# Fitting a nanobody to a PqqD family protein

Our target is a PqqD family protein from Bacillales. The binding site spans helices and neighboring strands, where hydrophobic side chains lie among acidic ones.

Target sequence: MKINPYVRTVDEDGEKVLFDTKRGLFYGIDEIGADIWMGIESGLDMDAIFTLMQHKYAGVSRQQLYIDIETFIAELKRSKLIKKR

Starting nanobody: EVQLVESGGGLVQPGGSLRLSCAASGFTSVEYYPIHWVRRAPGKGEELVARIRPGYGVTYYADSVKGRFTISADISKNTAYLQMNSLRVEDTAVYYCARPARPSFTWPGGDPFAHWGQGTLVTVSS

Modelled complex:
């Protein structure tokens, strides 16, 4: 997975805002979404992101955490913020 | 249909405390949705006061209320709470609970909150 080159990240009061400079659209992401996004920025794959988040969010069942990460990544692809490959 | 109902507002003196409740009903549990408290003071815009995602145990507070307000949730009652301590005159506002349409970690463009309660008035006055 790779972030599209026209997407910019802005930190604002403990939250991240993703700015699609090509389409002029803003997307706010919370702390959990920011953890996933930072993993993608660092070049981590799905399994690596899941492993890191499992450690941080141990109170969430493995199945639910995987579904939530997968759903968020699908939303990022659908919104053209990241590339499939 | 998702409904959010606020309660617990009222008149209180500076330095006092109130506890607001946001009871959720409908198809979706509060466990996986971020529940927000938003306030609107007379003549001012909306301010995000606090947010909780109960299943993840993650909270957020505006700097203006940090250390004085505590957001919490009781998943079994499908209810979120805002404990407001050390209230100040500038905390006077209508307080709304709100959530997005989806249990996503983002809010898409446009209005970030699809579901709002009716609001509860908090007045802090001598």
């Amino acid at each position: 997975m790779k972030i599209n080159p026209y997407v910019r990240t802005v930190d604002e009061d403990g939250e991240k805002v993703l700015f699609d400079t090509k389409r002029g659209l803003f997307y706010g992401i919370d702390e959990i979404g920011a953890d996933i996004w930072m993993g993608i920025e660092s070049g981590l794959d799905m399994d690596a992101i899941f492993t890191l988040m499992q450690h941080k969010y141990a109170g969430v069942s493995r199945q639910q955490l995987y579904i939530d990460i997968e759903t968020f990544i699908a939303e990022l692809k659908r919104s053209k913020l990241i590339k499939k490959r | 249909e998702v409904q959010l109902v606020e309660s617990g507002g009222g008149l209180v003196q500076p330095g006092g405390s109130l506890r607001l409740s946001c009871a959720a009903s409908g198809f979706t549990s509060v466990e996986y949705y971020p529940i927000h408290w938003v306030r609107r003071a007379p003549g001012k815009g909306e301010e995000l006061v606090a947010r909780i995602r109960p299943g993840y145990g993650v909270t957020y507070y505006a700097d203006s209320v940090k250390g004085r307000f505590t957001i919490s949730a009781d998943i079994s009652k499908n209810t979120a709470y805002l404990q407001m301590n050390s209230l100040r005159v500038e905390d006077t506002a209508v307080y709304y609970c709100a959530r997005p349409a989806r249990p996503s970690f983002t809010w898409p463009g446009g209005d970030p909150f699809a579901h709002w309660g009716q609001g509860t008035l908090v007045t802090v006055s001598s």

Every structure and binding effect discussed here is computed rather than measured. Numbering runs sequentially along each chain, with no antibody scheme. Substitutions are always in the binder, and each variant is compared with the working design, the best so far.

## 1. Y56F+F105Y

Binder Y56, in CDR2, lies against target I32, Y57, V60 and L65 and hydrogen-bonds to D68. Binder F105, in CDR3, pairs backbones with target D30 and nestles among I32, G33, I36, D68 and F72. If we swap in Y56F+F105Y, does the binder hold on any differently?

Yes, it is predicted to lose hold, with no reliable bound arrangement. Removing one hydroxyl may cost a hydrogen bond, while adding the other may crowd a pocket.

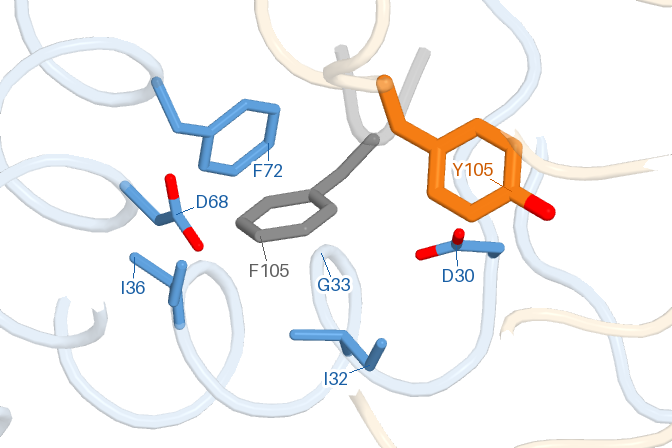
F105Y overlaid on the earlier pose near target I32, I36 and F72, with the old side chain gray, the new one orange and target residues blue. The close-ups each come from a single predicted structure, whose polar contacts are dashed; the text goes by what most predictions agree on, which may be fewer bonds.

## 2. Y32S+Y56K

Binder Y32, in CDR1, touches target Q64, while binder Y56 covers the patch around target I32. Do we keep or toss Y32S+Y56K?

Toss; predicted binding worsens, and the binder's placement is uncertain. Lysine may replace the ring poorly, though we cannot separate the substitutions.

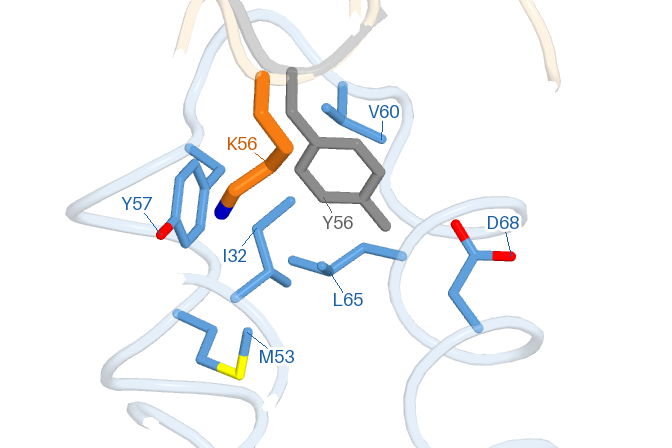
Y56K overlaid on the earlier pose near target I32, Y57 and D68.

## 3. Y56D+S104E

Binder Y56 and S104 hydrogen-bond to target D68 and E75, respectively. What is Y56D+S104E likely to do to binding?

Likely diminish it, the prediction says. No dependable complex emerges, plausibly because both new carboxylates would face acidic partners.

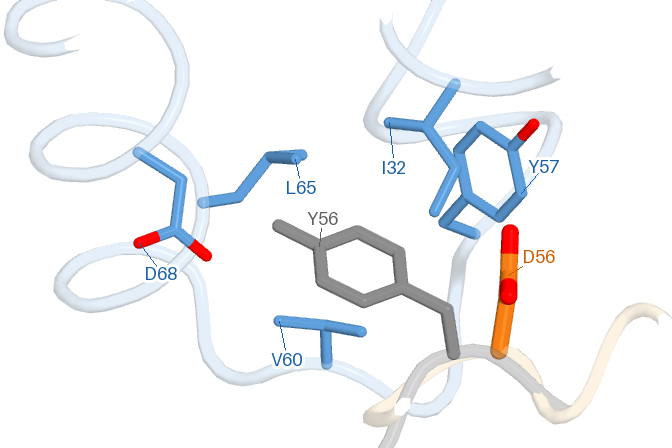
Y56D overlaid on the earlier pose near target L65 and D68.

## 4. G55A+Y56F

Binder G55 grazes target V60, and the neighboring tyrosine bonds to target D68. Does G55A+Y56F make this a weaker binder?

Yes, a weaker one in the model, with no settled placement. Both variants containing Y56F fare worse, suggesting that the hydroxyl matters, but neither isolates it.

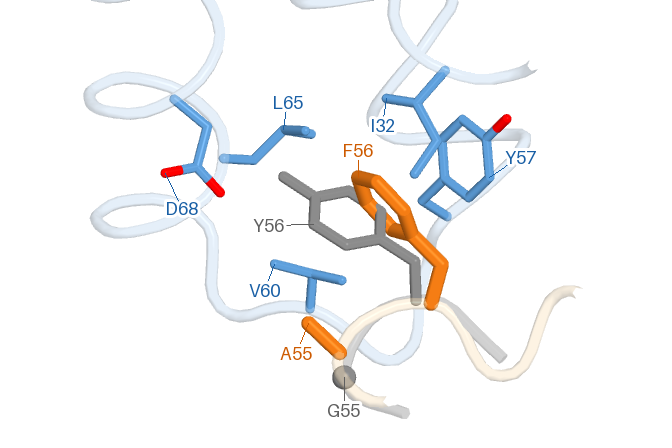
G55A+Y56F overlaid on the earlier pose near target V60 and D68.

## 5. Y56R

Binder Y56 meets both hydrophobic target residues and the acidic D68. Would Y56R alone help or hurt the interaction?

Hurt, by prediction, and no trustworthy pose remains. Arginine could in principle pair with the acid, so we infer that this patch also needs an aromatic ring's shape and hydrophobicity.

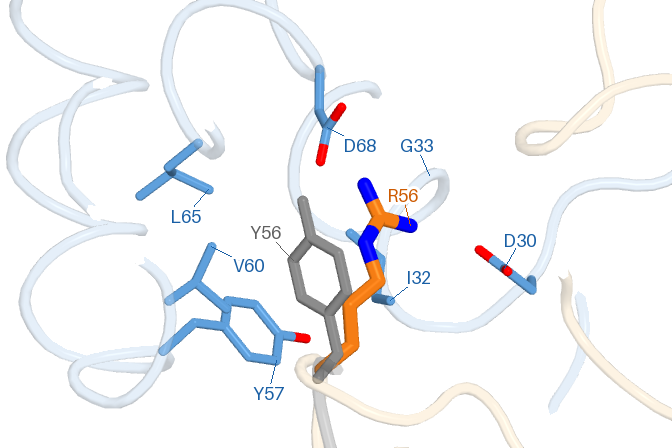
Y56R overlaid on the earlier pose near target D30, I32 and D68.

## 6. Y56I+W107S

Binder Y56 sits on the target's helices, while binder W107 pairs backbones with target G28 and touches I29. Would Y56I+W107S be a step backward?

Yes, computed binding worsens, and the new contacts are unclear. Giving up two aromatic side chains probably sacrifices packing.

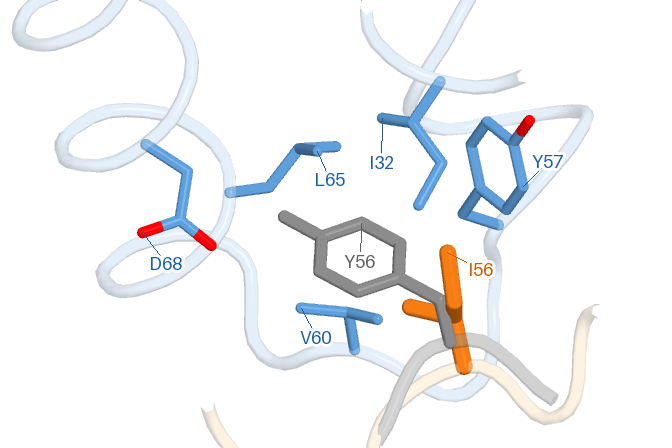
Y56I overlaid on the earlier pose near target I32, V60 and L65.

## 7. R51K+F105K

Binder R51 forms a salt bridge with target E15, and binder F105 fills the pocket beside target I36. With R51K+F105K, does the grip change?

Yes, the predicted grip loosens, leaving no convincing pose. Burying lysine's charge is a plausible cost, though the salt bridge may suffer too. Our working design is still the starting nanobody.

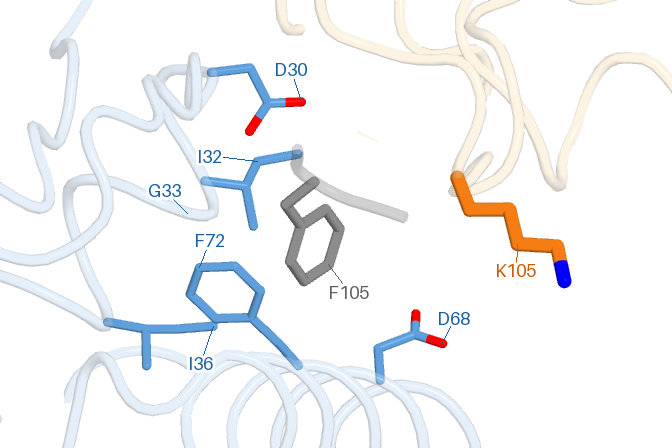
F105K overlaid on the earlier pose near target I36, D68 and F72.

## 8. T106V+G109M

In CDR3, T106 rests on target I29 and F72, while binder G109 only brushes target F26. Is T106V+G109M one to keep or toss?

Keep; predicted binding improves greatly, and this becomes the working design. Binder V106 meets target Y27, F72 and L76. Binder M109 covers target V17, F26, Y27 and G28 and makes a backbone hydrogen bond with F26. Binder P108 also gains contact with target Y27. Broader hydrophobic packing and longer strand pairing probably explain the gain, which we can credit only to the pair.

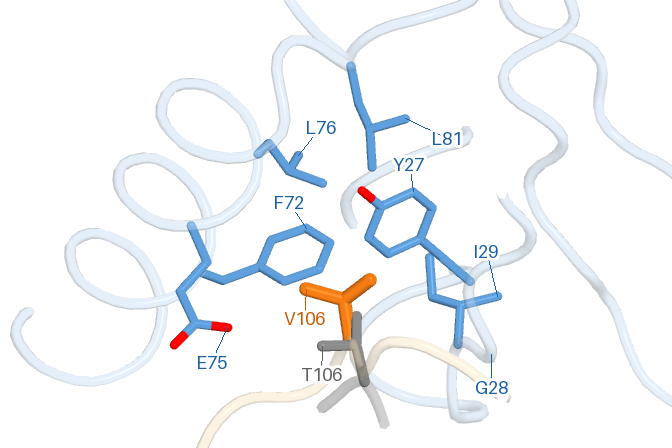
T106V beside target Y27, I29, F72 and L76.

## 9. Y56W+F105A

The rings of binder Y56 and F105 both touch target I32 and D68. What is Y56W+F105A likely to do?

Likely diminish binding, with a large predicted loss. Binder W56 retains tyrosine's contacts and adds target M53. Binder A105 keeps its backbone bond but packs only against target F72, and the salt bridge to target E15 disappears. The emptied pocket is our leading suspect, although tryptophan's bulk may also disturb CDR2.

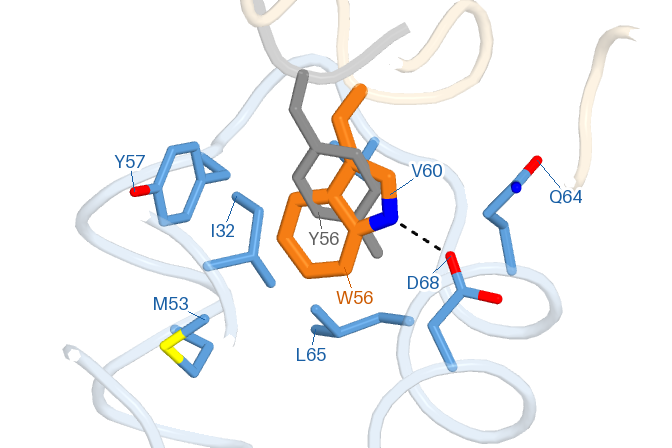
Y56W among target I32, M53, Y57 and D68.

## 10. Y32D

Binder Y32 leans on target Q64. Might Y32D make a weaker binder?

Yes, it is predicted to be weaker. Aspartate scarcely reaches Q64, binder R53 loses its salt bridge to target D30, and binder V106 trades target L76 for E75. Added negative charge near an acidic surface may be responsible.

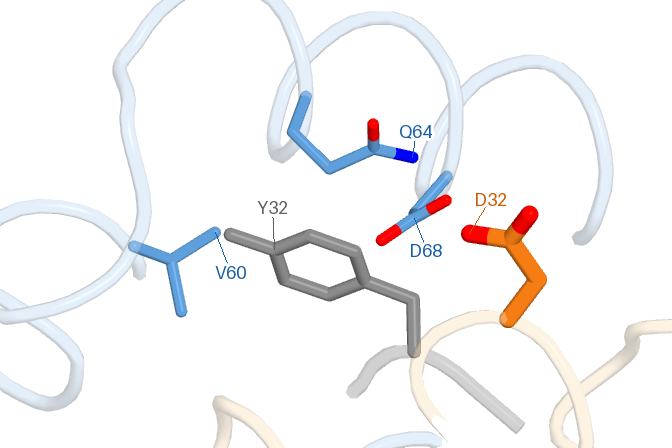
Y32D near target V60, Q64 and D68.

## 11. R102S+P108L

Binder R102 forms a salt bridge with target E75 but lies near the target's positive R78. Binder P108 touches target Y27. Would R102S+P108L help or hurt?

Help, the model says, and we carry both forward. Serine makes no lasting contact, leucine reaches target L25 as well as Y27, and binder V106 adds target E75. Extra packing and relief from repulsion may together outweigh the lost bridge.

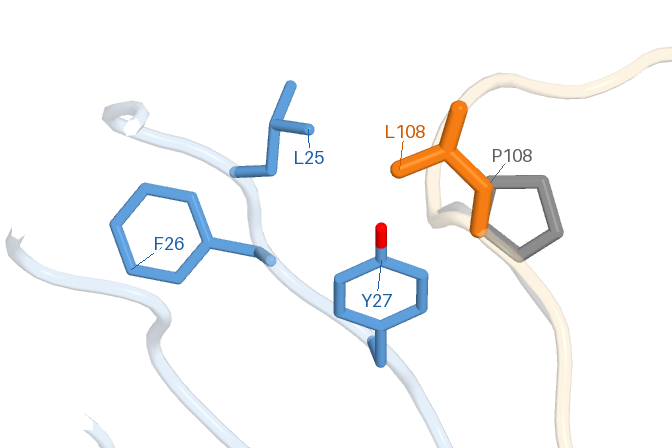
P108L beside target L25, F26 and Y27.

## 12. P100R

Binder P100, in CDR3, has no stable contact with the target. Would P100R be a step backward?

No, a step forward in predicted binding, and it joins the working design. Arginine finds no steady partner either, so the contacts do not explain the gain.

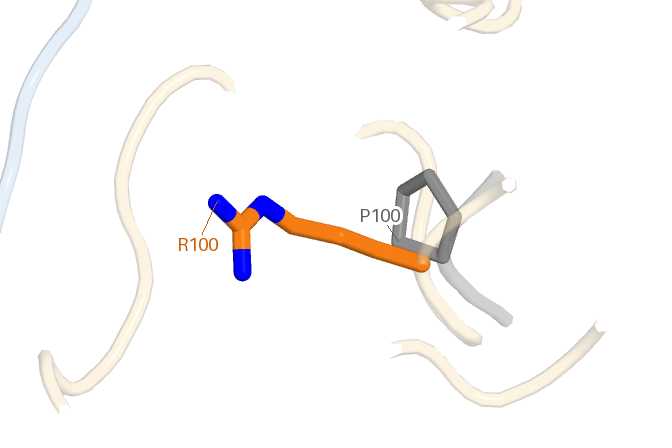
P100R, with no target residue close enough to draw.

## 13. W107Y+M109T

Binder W107 lies along target G28, I29 and D30, while binder M109 covers target V17 and F26 through G28. If we swap in W107Y+M109T, does the hold change?

Yes, the modelled hold weakens. Both backbone pairings survive, tyrosine adds a hydrogen bond to target E15, and threonine adds one to target F26's backbone. Yet packing at these positions shrinks to target F26 through G28, suggesting that the new bonds cannot repay the lost coverage.

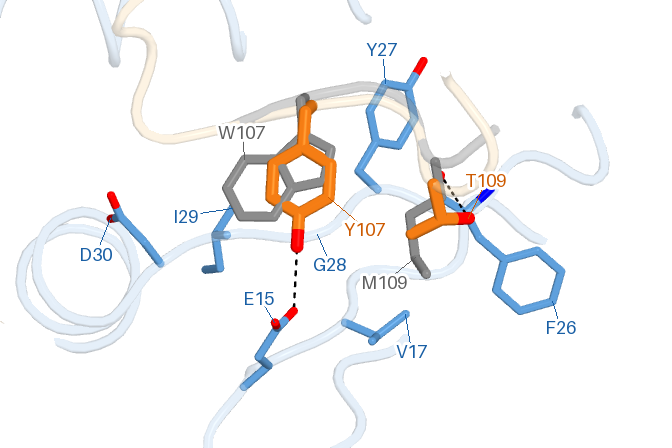
W107Y+M109T near target E15, V17, F26 and G28.

## 14. Y32F

We return to binder Y32, resting against target Q64. Keep or toss Y32F?

Either; predicted binding is about the same, so tyrosine stays. Phenylalanine still touches Q64, although binder Y56 loses its packing against target D68. The hydroxyl at binder position 32 appears dispensable.

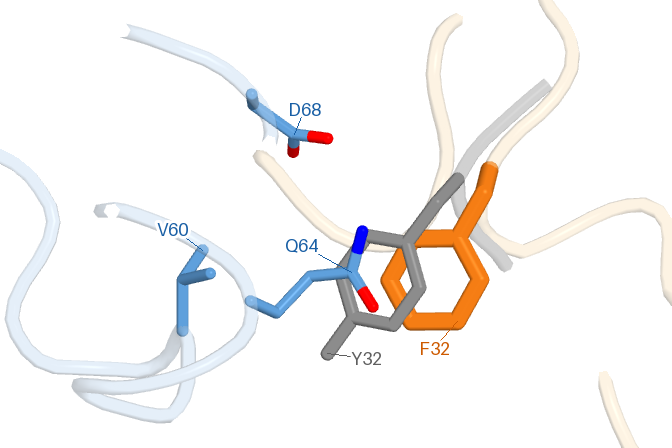
Y32F near target V60, Q64 and D68.

## 15. R53K

Binder R53, in CDR2, forms a salt bridge with target D30. What is R53K likely to do to binding?

Likely diminish it, according to the model. Lysine loses the bridge and merely grazes target I32. The charge is unchanged, so arginine's reach and forked tip probably matter.

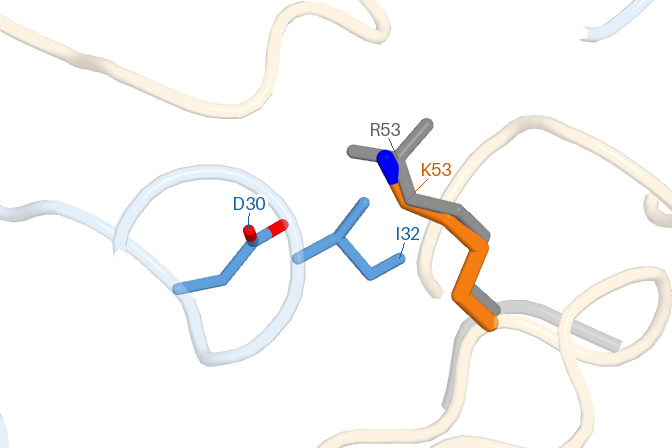
R53K beside target D30 and I32.

## 16. Y32Q+G55A

Binder Y32 contacts target Q64, and binder G55 skims target V60. Does Y32Q+G55A leave us with a weaker binder?

Not weaker, just about equivalent in prediction, so the working design stands. Alanine still skims V60, and glutamine has no steady partner. This suggests that Y32D suffers from its charge more than from losing contact with target Q64.

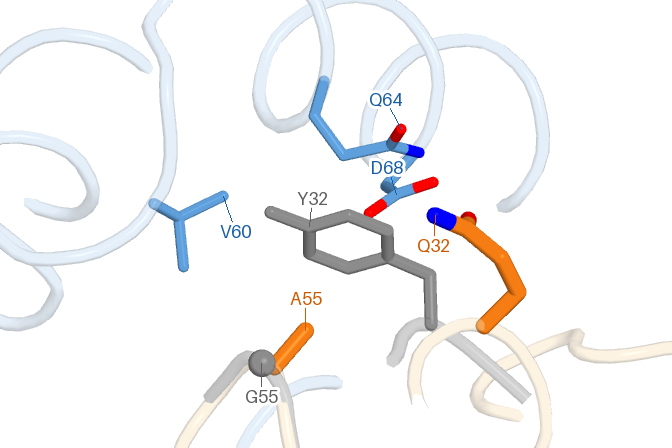
Y32Q+G55A near target V60, Q64 and D68.

## What does this target want?

The best design carries P100R+R102S+T106V+P108L+G109M. It is predicted to bind far better than the start, with a confidently modelled interface.

Final sequence: EVQLVESGGGLVQPGGSLRLSCAASGFTSVEYYPIHWVRRAPGKGEELVARIRPGYGVTYYADSVKGRFTISADISKNTAYLQMNSLRVEDTAVYYCARRASPSFVWLMGDPFAHWGQGTLVTVSS

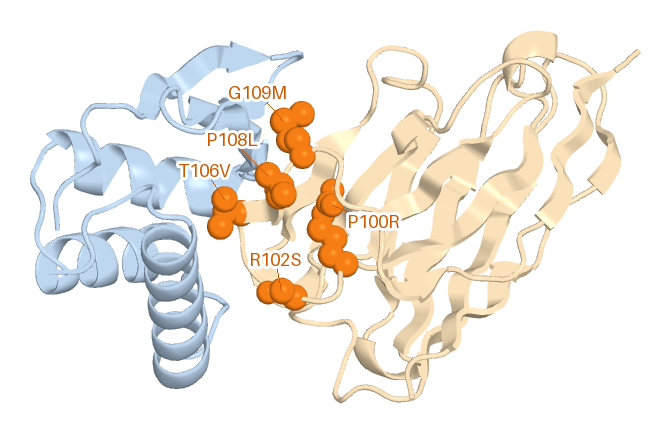
The final complex, with the target pale blue, the binder pale orange and side chains that differ from the start as orange spheres.

Against the target's helices, the predictions favor the binder's aromatic Y56 and F105, although F105 is never changed alone. Along the strand, they favor hydrophobic binder residues V106, W107, L108 and M109, with backbone bonds to target F26, G28 and D30 securing CDR3. Binder R51 and R53 supply salt bridges to target E15 and D30. Binder R100 is favored for reasons the contacts leave open, and S102 is favored in company with L108.

Binder position 32 tolerates some neutral replacements, but the predictions argue against adding acids near this acidic site, replacing R53 with lysine, shrinking the aromatic anchors, or trading broad hydrophobic contact for polar bonds.